Client: My target is an IPT/TIG domain-containing protein from Myxococcales: MSSRGQGRGHRGVRALMLGLALQGCAAEHPLSLSPPRGGQIGGQAVRIEGEGFTSHGPVSVYFGVRAAKAVVIHSPWLITVLTPQTEEPNTVDVRLRFGDGTEQVLEQAFTYDAQPGIVLRPEIGS

My starting binder is an antibody Fv: VH: QVQLVQSGAEVVKPGASVKVSCKASGYTFTRFRIHWVRQAPGQGLEWIGSIWPSDGDTNYAQKFQGRATLTVDTSISTAYMELSRLRSDDTAVYYCTRELFPGGYDFDVWGKGTTVTVSS VL: DIVMTQTPLSLSVTPGQPASISCKSSQSLLFDDGFSYLSWYLQKPGQSPQSLIYKDSNRASGVPDRFSGSGSGTDFTLKISRVEAEDVGVYYCGQFLTTPYTFGSGTKVEIK

Predicted complex (target, then binder):
Amino acid sequence: MSSRGQGRGHRGVRALMLGLALQGCAAEHPLSLSPPRGGQIGGQAVRIEGEGFTSHGPVSVYFGVRAAKAVVIHSPWLITVLTPQTEEPNTVDVRLRFGDGTEQVLEQAFTYDAQPGIVLRPEIGS
Amino acid sequence: QVQLVQSGAEVVKPGASVKVSCKASGYTFTRFRIHWVRQAPGQGLEWIGSIWPSDGDTNYAQKFQGRATLTVDTSISTAYMELSRLRSDDTAVYYCTRELFPGGYDFDVWGKGTTVTVSS
Amino acid sequence: DIVMTQTPLSLSVTPGQPASISCKSSQSLLFDDGFSYLSWYLQKPGQSPQSLIYKDSNRASGVPDRFSGSGSGTDFTLKISRVEAEDVGVYYCGQFLTTPYTFGSGTKVEIK
């Protein structure tokens, strides 16, 4: 009796191949990020799903130019982070950089909303 | 108690293949990556590759690419390393070891090793 | 491949005295997170290797505090503040920044 061979261990085209990243291939765990937005203060938990997360050494995660905090590799397909603080509301690339020099990039994947919790002193009399 | 129990010593001829087993107990086999490391007589440690048991994902040192095959059987919590086209310089003790966490880079549990002797 | 060079190749130590082992890598092991991905292992006579230090200076579970790791980038040191009879064996450094993971040739520590 053959064992079941489907649904396991598929190694689709890896997002780590430059120029082949997320396009035109059926990955088992497409590169994605949730939630796709949060506040400028940072500290928000974000899940990053993909492939090959345990095969390239340690990882750092960047939201734009700023490094995420509390980066944890849970499995070959799951990383969690806490978002970094930013000074501007904008949409940024989220970049995974691995110890072996490979990268995976989620282009324009995270949107920083303005933080309305502090009322900045308005310039009166403009 | 967490253990990795390896198969017994093997004596094989050049050109043959060998398959070493590594049975895990005392923990959830699919949650921890397994690595294979060898040690030739009087020499240091050499990393062969790794396998993630939950989906069979593997990574090999280039030196062993095409000759080493890492597999698992999760139903019996066992990892296997097969090395083909053996040469005399493949004579070594072959260890399996567990990585403490994915990305933890600490091999916390080692098997006792399987001696493979390649002799004509 | 990253080459790991250990010195000395062997060391005879009077019990109770300190010991120091050097490990140098051919490339920086420092990663973006501020850690150097260098580990130390002890292989006692007739045994499998056992973890001592990971990520440069983190002591593995159950390892006595007389063992400490230090260094950064390419130069690393394992120190044993007071060598005991149970510390006899061969010490290996290993790098885990990039595959293939590679190890030093070992330093044999003996008691005189």
């Amino acid at each position: 009796m053959s064992s079941r061979g489907q649904g396991r261990g598929h190694r689709g085209v890896r997002a780590l191949m430059l120029g082949l990243a997320l396009q035109g291939c059926a990955a088992e765990h497409p590169l994605s990020l949730s939630p796709p937005r949060g506040g400028q203060i940072g500290g928000q938990a974000v899940r990053i799903e993909g492939e090959g997360f345990t095969s390239h050494g340690p990882v750092s995660v960047y939201f734009g130019v700023r490094a995420a905090k509390a980066v944890v590799i849970h499995s070959p397909w799951l990383i969690t982070v806490l978002t970094p603080q930013t000074e501007e509301p904008n949409t940024v690339d989220v970049r995974l950089r691995f110890g072996d020099g490979t990268e995976q990039v989620l282009e324009q994947a995270f949107t920083y909303d303005a933080q309305p919790g502090i009322v900045l002193r308005p310039e009166i009399g403009s | 108690q967490v253990q990795l129990v390896q198969s017994g010593a093997e004596v094989v001829k050049p050109g043959a293949s060998v398959k070493v087993s590594c049975k895990a107990s005392g923990y959830t086999f699919t949650r921890f990556r397994i690595h294979w490391v060898r040690q030739a007589p009087g020499q240091g440690l050499e990393w062969i590759g790794s396998i993630w048991p939950s989906d069979g994902d593997t990574n090999y040192a280039q030196k062993f690419q095409g000759r080493a095959t890492l597999t698992v059987d999760t139903s019996i919590s066992t990892a296997y390393m097969e090395l083909s086209r053996l040469r005399s310089d493949d004579t070594a003790v072959y260890y399996c070891t567990r990585e403490l966490f994915p990305g933890g880079y600490d091999f916390d549990v080692w098997g006792k090793g399987t001696t493979v002797t390649v002799s004509s | 491949d990253i080459v790991m060079t250990q010195t000395p190749l062997s060391l005879s130590v009077t019990p109770g005295q300190p010991a120091s082992i050097s490990c140098k890598s051919s490339q920086s092991l420092l990663f973006d997170d501020g850690f150097s991905y260098l580990s130390w292992y002890l292989q006692k006579p007739g045994q499998s290797p056992q973890s001592l230090i990971y990520k440069d200076s983190n002591r593995a579970s159950g390892v006595p505090d007389r063992f400490s790791g230090s260094g950064s980038g390419t130069d690393f040191t394992l120190k044993i503040s007071r060598v005991e009879a149970e510390d006899v064996g061969v010490y290996y450094c290993g790098q885990f920044l990039t595959t293939p993971y590679t190890f030093g040739s070992g330093t044999k520590v003996e008691i005189k």

What does the site look like?

Consultant: It centres on the target's stretch from T54 to S60, flanked by I73 to W77 and by R97 to D100. VH mainly covers target T54 to P58 and H74 to P76. VL gathers hydrophobic side chains around target P58 and G99, and VL D32 pairs with target R97 and Y62. Numbering is sequential along each chain. All the structures and binding effects here are computed predictions, not measurements.

Client: What does VH Y105F do in CDR-H3?

Consultant: Predicted affinity is about the same. The tyrosine hydrogen-bonds to the backbone of target G57 and rests against G57 and P58. Phenylalanine gives up that bond but keeps the packing and reaches target I73, so the hydroxyl seems dispensable. The starting design remains the incumbent, meaning the best so far, on which each mutant is built.

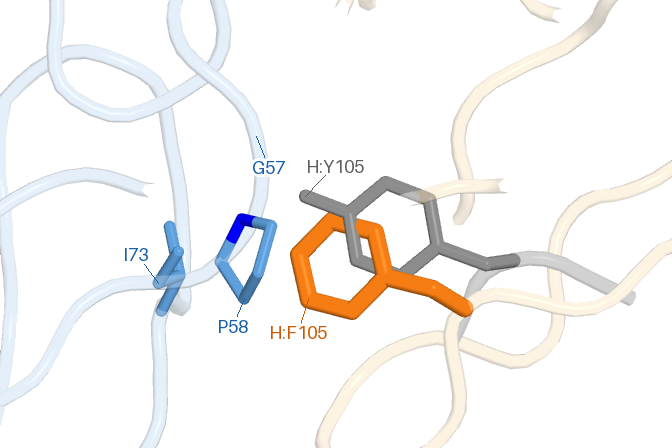
VH Y105F is shown with the old side chain in gray, the new one in orange, and target G57, P58 and I73 in blue. The close-ups each come from a single predicted structure, whose polar contacts are dashed; some don't hold up in repeat predictions, and the text doesn't count them.

Client: And VH W52L, in CDR-H2?

Consultant: It is predicted to be harmless, but no improvement, so the incumbent stays. Tryptophan covers target S75 and P76, while the smaller leucine holds only P76. Neighbours may compensate: VH R31 bonds to the backbone of target H74, and VH S54 meets target W77. VH R33 also switches from target T54 to S55.

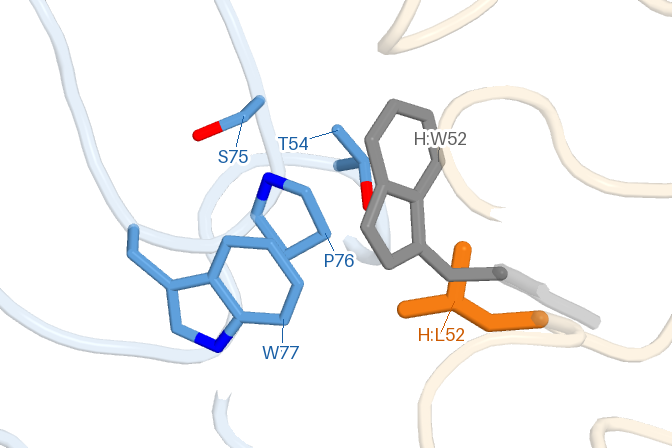
VH W52L is shown beside target T54, S75, P76 and W77.

Client: How about VH R33W, in CDR-H1?

Consultant: That mutant is a far poorer predicted binder. The arginine lies against target T54 and hydrogen-bonds to its backbone. With tryptophan, the complex cannot be modelled reliably, so there are no new contacts to read. A rigid, bulky ring is plausibly a poor substitute for a flexible hydrogen-bond donor at this polar spot.

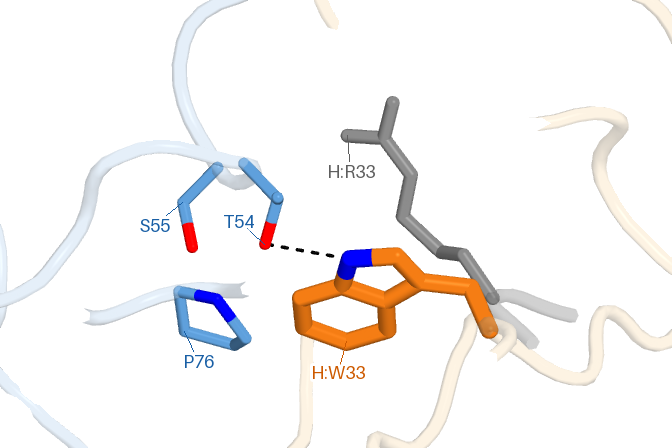
VH R33W is shown with target T54, S55 and P76.

Client: What happens with VL T98G, in CDR-L3?

Consultant: It comes out ahead in the prediction and becomes the incumbent. Threonine presses against target D100, whereas glycine only grazes it. Elsewhere, VH R33 trades its bond to the backbone of target T54 for one to the side chain, and VH P102 loses target H74. Less contact can be favorable: removing the side chain may relieve crowding near target D100 or let the loop bend more easily.

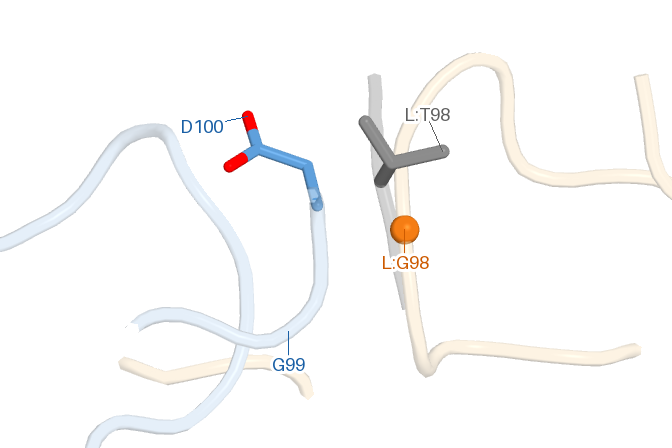
VL T98G is shown next to target G99 and D100.

Client: And VL F96Y, in the same loop?

Consultant: Predicted affinity is much lower. Phenylalanine lightly brushes target G57 and P58, and tyrosine brushes only P58. VH R33 regains its backbone bond to target T54 and VL F31 reaches target R97, so the contacts don't explain the drop. Possibly the added hydroxyl lands where it has no room or partner.

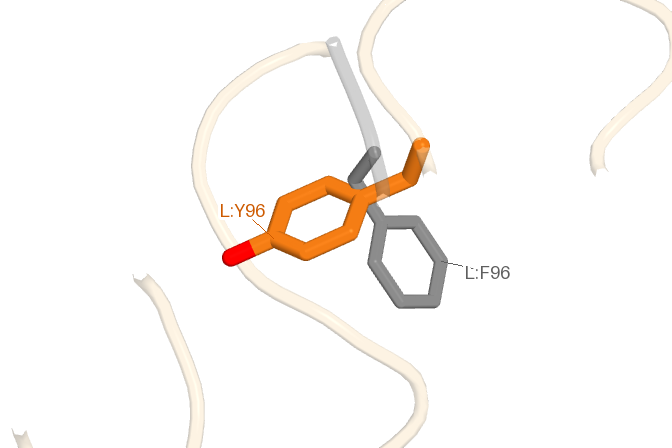
VL F96Y is shown with no target residue close enough to draw.

Client: What about VL Y101K, also in CDR-L3?

Consultant: This swap is predicted to strengthen binding, and it joins VL T98G in the incumbent. Tyrosine just skims target G57, and lysine has no lasting contact with the target. The gains appear elsewhere: VH R33 hydrogen-bonds to target S55, VH D55 leans on target W77, and VL T99 hydrogen-bonds to target D100. The benefit looks indirect, perhaps through resettled loops or a charge that suits the acidic target D100.

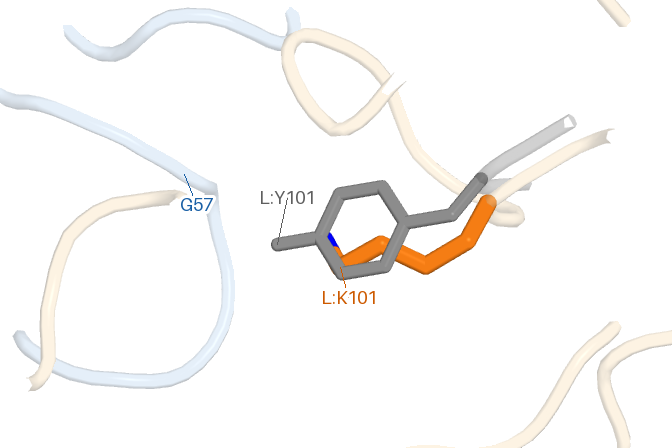
VL Y101K is shown near target G57.

Client: How does VL F31Y fare, in CDR-L1?

Consultant: It falls far behind in the prediction. Phenylalanine nestles among target P58, V59, S60, F98 and G99, bridging two segments of the site. The tyrosine mutant has no dependable placement on the target. I infer a snug, largely nonpolar seat, where a hydroxyl would add length and have to shed its water.

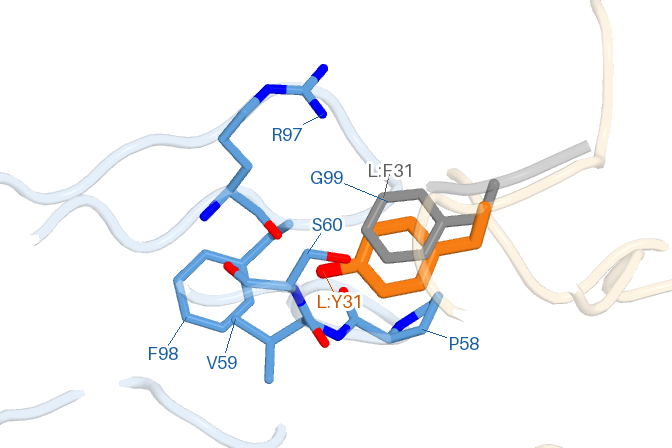
VL F31Y is laid onto the earlier design's pose, with target P58, V59, S60, R97, F98 and G99.

Client: What does VH G104D do in CDR-H3?

Consultant: It is predicted to weaken binding greatly. Glycine sits just within reach of target G57 and P58, while aspartate finds no stable partner and the binder shifts. VH R33 exchanges its bonds to target T54 and S55 for one to the T54 backbone, and VH P102 leaves target I73, though VH D55 picks up target P76. A charged side chain probably fits badly so near the target's glycine and proline.

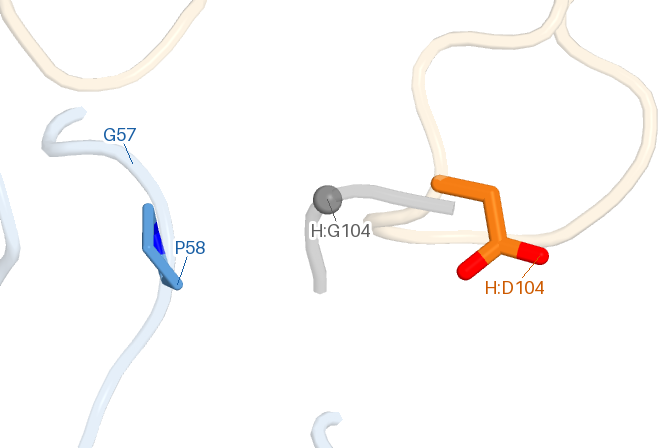
VH G104D is shown with target G57 and P58.

Client: And VL G98E, back in CDR-L3?

Consultant: Predicted affinity is far lower. Glutamate makes fuller contact with target D100 than glycine does, but the binder moves. VL L97 and VL T99 lose their hydrogen bonds to target D100, and VH N59 no longer rests on target S55. Repulsion between the two acids is a likely contributor, and since threonine also trails glycine, bulk may matter too.

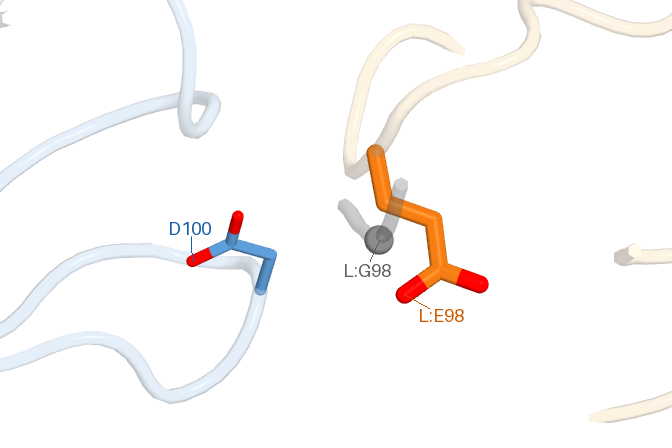
VL G98E is shown beside target D100.

Client: What about VH G103M, in CDR-H3?

Consultant: It is predicted to be harmful, though less so than VH G104D. Glycine makes glancing contact with target G57, P58 and I73. Methionine settles against none of them, while VH P102 loses target I73 and VH D55 loses target W77. The long side chain seems to disturb the loop without finding a pocket to fill.

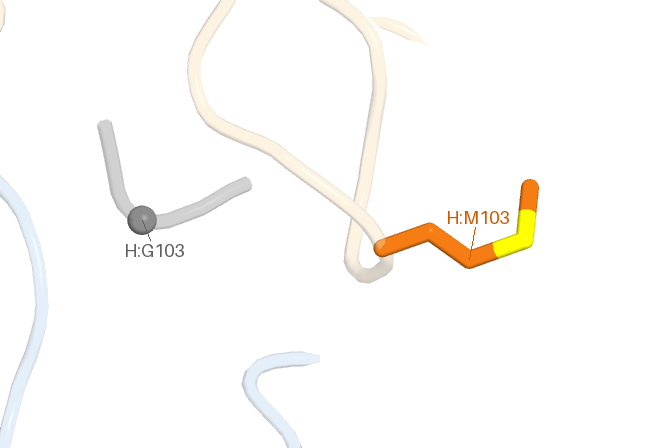
VH G103M is shown with the old binder laid onto the new pose and no target residue close enough to draw.

Client: How does VH R33A do, in CDR-H1?

Consultant: It is a poorer predicted binder. In the incumbent, arginine hydrogen-bonds to target T54 and S55, and alanine is too short to hold either. VH D55 also loses target W77, although VH P102 gains target H74. With both alanine and tryptophan behind, arginine's polar reach appears to be what counts, and tryptophan's bulk may add a further penalty.

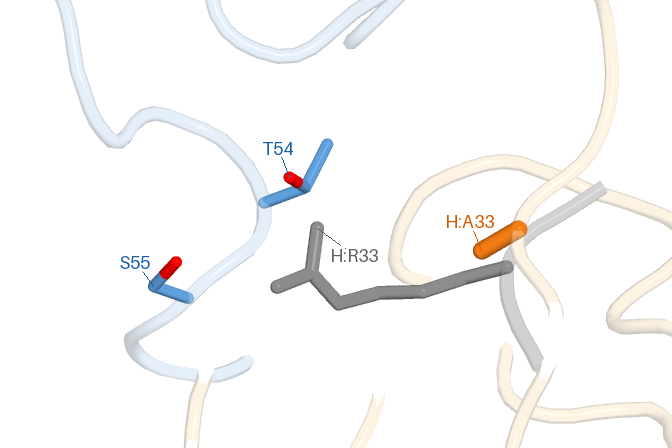
VH R33A is shown with target T54 and S55.

Client: And VL F31L, in CDR-L1?

Consultant: That comes out far behind in the prediction. The binder adopts a different pose, with leucine away from the phenylalanine's seat around target P58 and only faintly meeting target G39 and Q115. Being hydrophobic is apparently insufficient, and the seat may need a broad, flat ring.

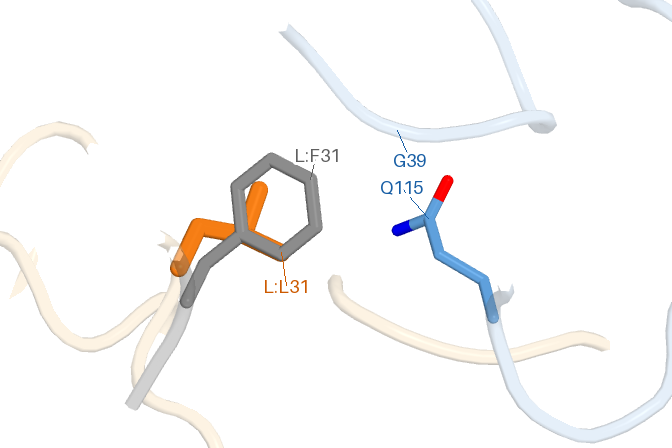
VL F31L is shown near target G39 and Q115, with the old binder laid onto the new pose.

Client: What does VL F96Y do now that the incumbent carries VL Y101K?

Consultant: It is again predicted to weaken binding sharply. As before, light contact with target G57 and P58 shrinks to P58 alone. This time the binder shifts: VH Y105 gains target P58, but VH R33 and VH D57 lose their hydrogen bonds to target S55, and VH N59 loses its packing there. The penalty in both backgrounds suggests that this ring supports the binder's own loops and tolerates a hydroxyl poorly.

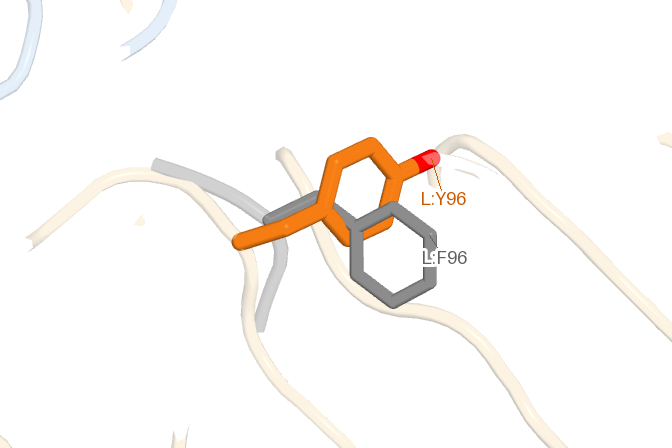
VL F96Y is shown in this background, with no target residue near enough to draw.

Client: What about VL F31H, in CDR-L1?

Consultant: Predicted affinity is much lower. Where phenylalanine spans target P58 to S60, F98 and G99, histidine yields no trustworthy model of the complex. It is flat, but smaller and more polar. Together with tyrosine and leucine, it suggests that the seat needs both phenylalanine's shape and its nonpolar character.

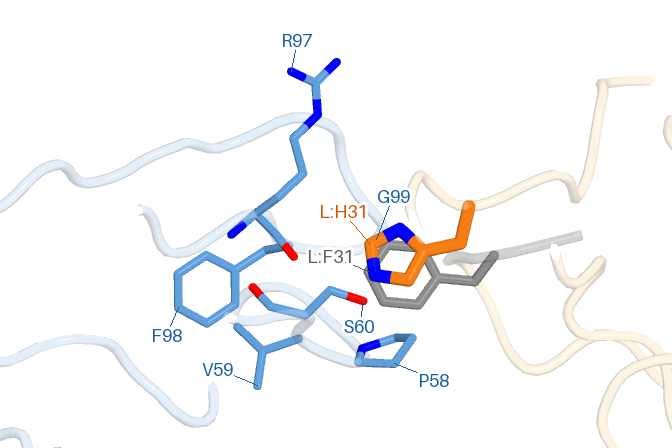
VL F31H is shown with target P58, V59, S60, R97, F98 and G99.

Client: And VL Y37F, in the same loop?

Consultant: It is predicted to be very harmful. Tyrosine lies against target P58, and with phenylalanine the binder's placement becomes uncertain. The contacts don't explain this, since the hydroxyl has no modelled bond to the target. It might help organize the binder itself.

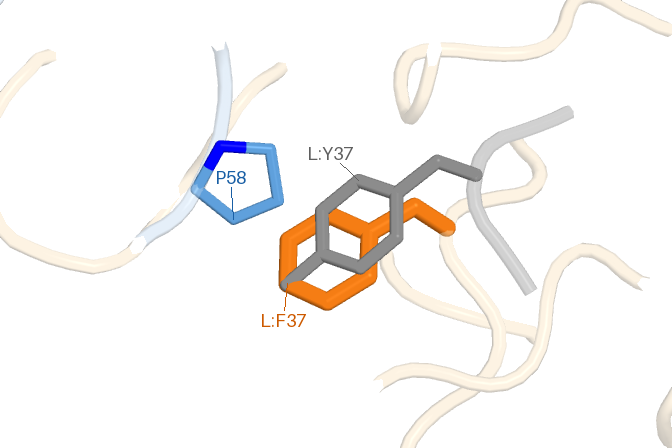
VL Y37F is shown beside target P58.

Client: How about VH G56P, in CDR-H2?

Consultant: Predicted affinity is higher, and this mutant becomes the incumbent. Neither glycine nor proline keeps in contact with the target, but the adjacent VH D55 gains a hydrogen bond to target H29. Proline restricts the backbone, so it may hold the loop in a shape that presents that aspartate well.

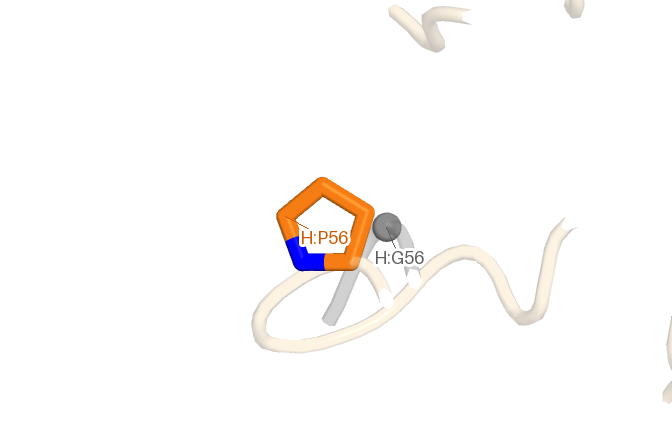
VH G56P is shown with no target residue close enough to draw.

Client: Which design is best overall?

Consultant: The one carrying VL T98G, VL Y101K and VH G56P: VH: QVQLVQSGAEVVKPGASVKVSCKASGYTFTRFRIHWVRQAPGQGLEWIGSIWPSDPDTNYAQKFQGRATLTVDTSISTAYMELSRLRSDDTAVYYCTRELFPGGYDFDVWGKGTTVTVSS VL: DIVMTQTPLSLSVTPGQPASISCKSSQSLLFDDGFSYLSWYLQKPGQSPQSLIYKDSNRASGVPDRFSGSGSGTDFTLKISRVEAEDVGVYYCGQFLGTPKTFGSGTKVEIK

It is a far better predicted binder than the start, with a confidently modelled interface. None of the new residues is a main contact, so they seem to act through the residues around them.

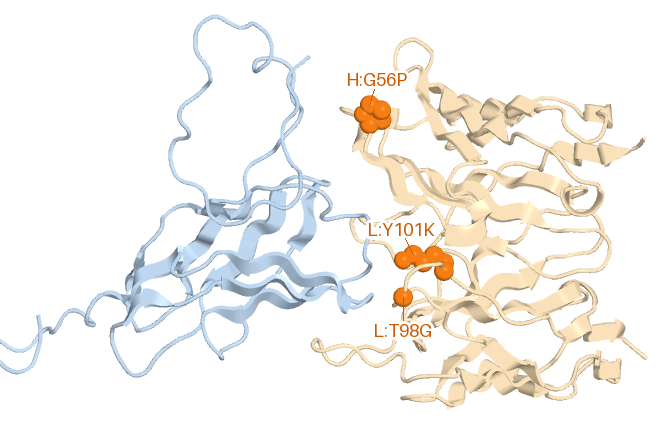
The whole final complex is shown with the target in pale blue, the binder in pale orange, and side chains that differ from the start as orange spheres.

Client: So what does this target want from a binder?

Consultant: The predictions favor a hydrophobic centre around target P58, formed by VL F31, Y37 and L97, with phenylalanine kept at nearby VL 96. Around it they favor polar partners: VH R33 for target T54 and S55, VH D57 and N59 for target S55, VH D55 for target H29, VL D32 for target Y62 and R97, and VL T99 for target D100. Of those partners, only VH R33 is backed by swaps of its own.

In the supporting loops, they favor glycine at VL 98, VH 103 and VH 104, lysine at VL 101, and proline at VH 56. VH 52 tolerates leucine and VH 105 phenylalanine, at least in the starting design. They argue against acids at VL 98 or VH 104, methionine at VH 103, and replacing VH R33 or VL F31. Even adding a hydroxyl at VL 96, or removing one at VL 37, carries a large predicted cost.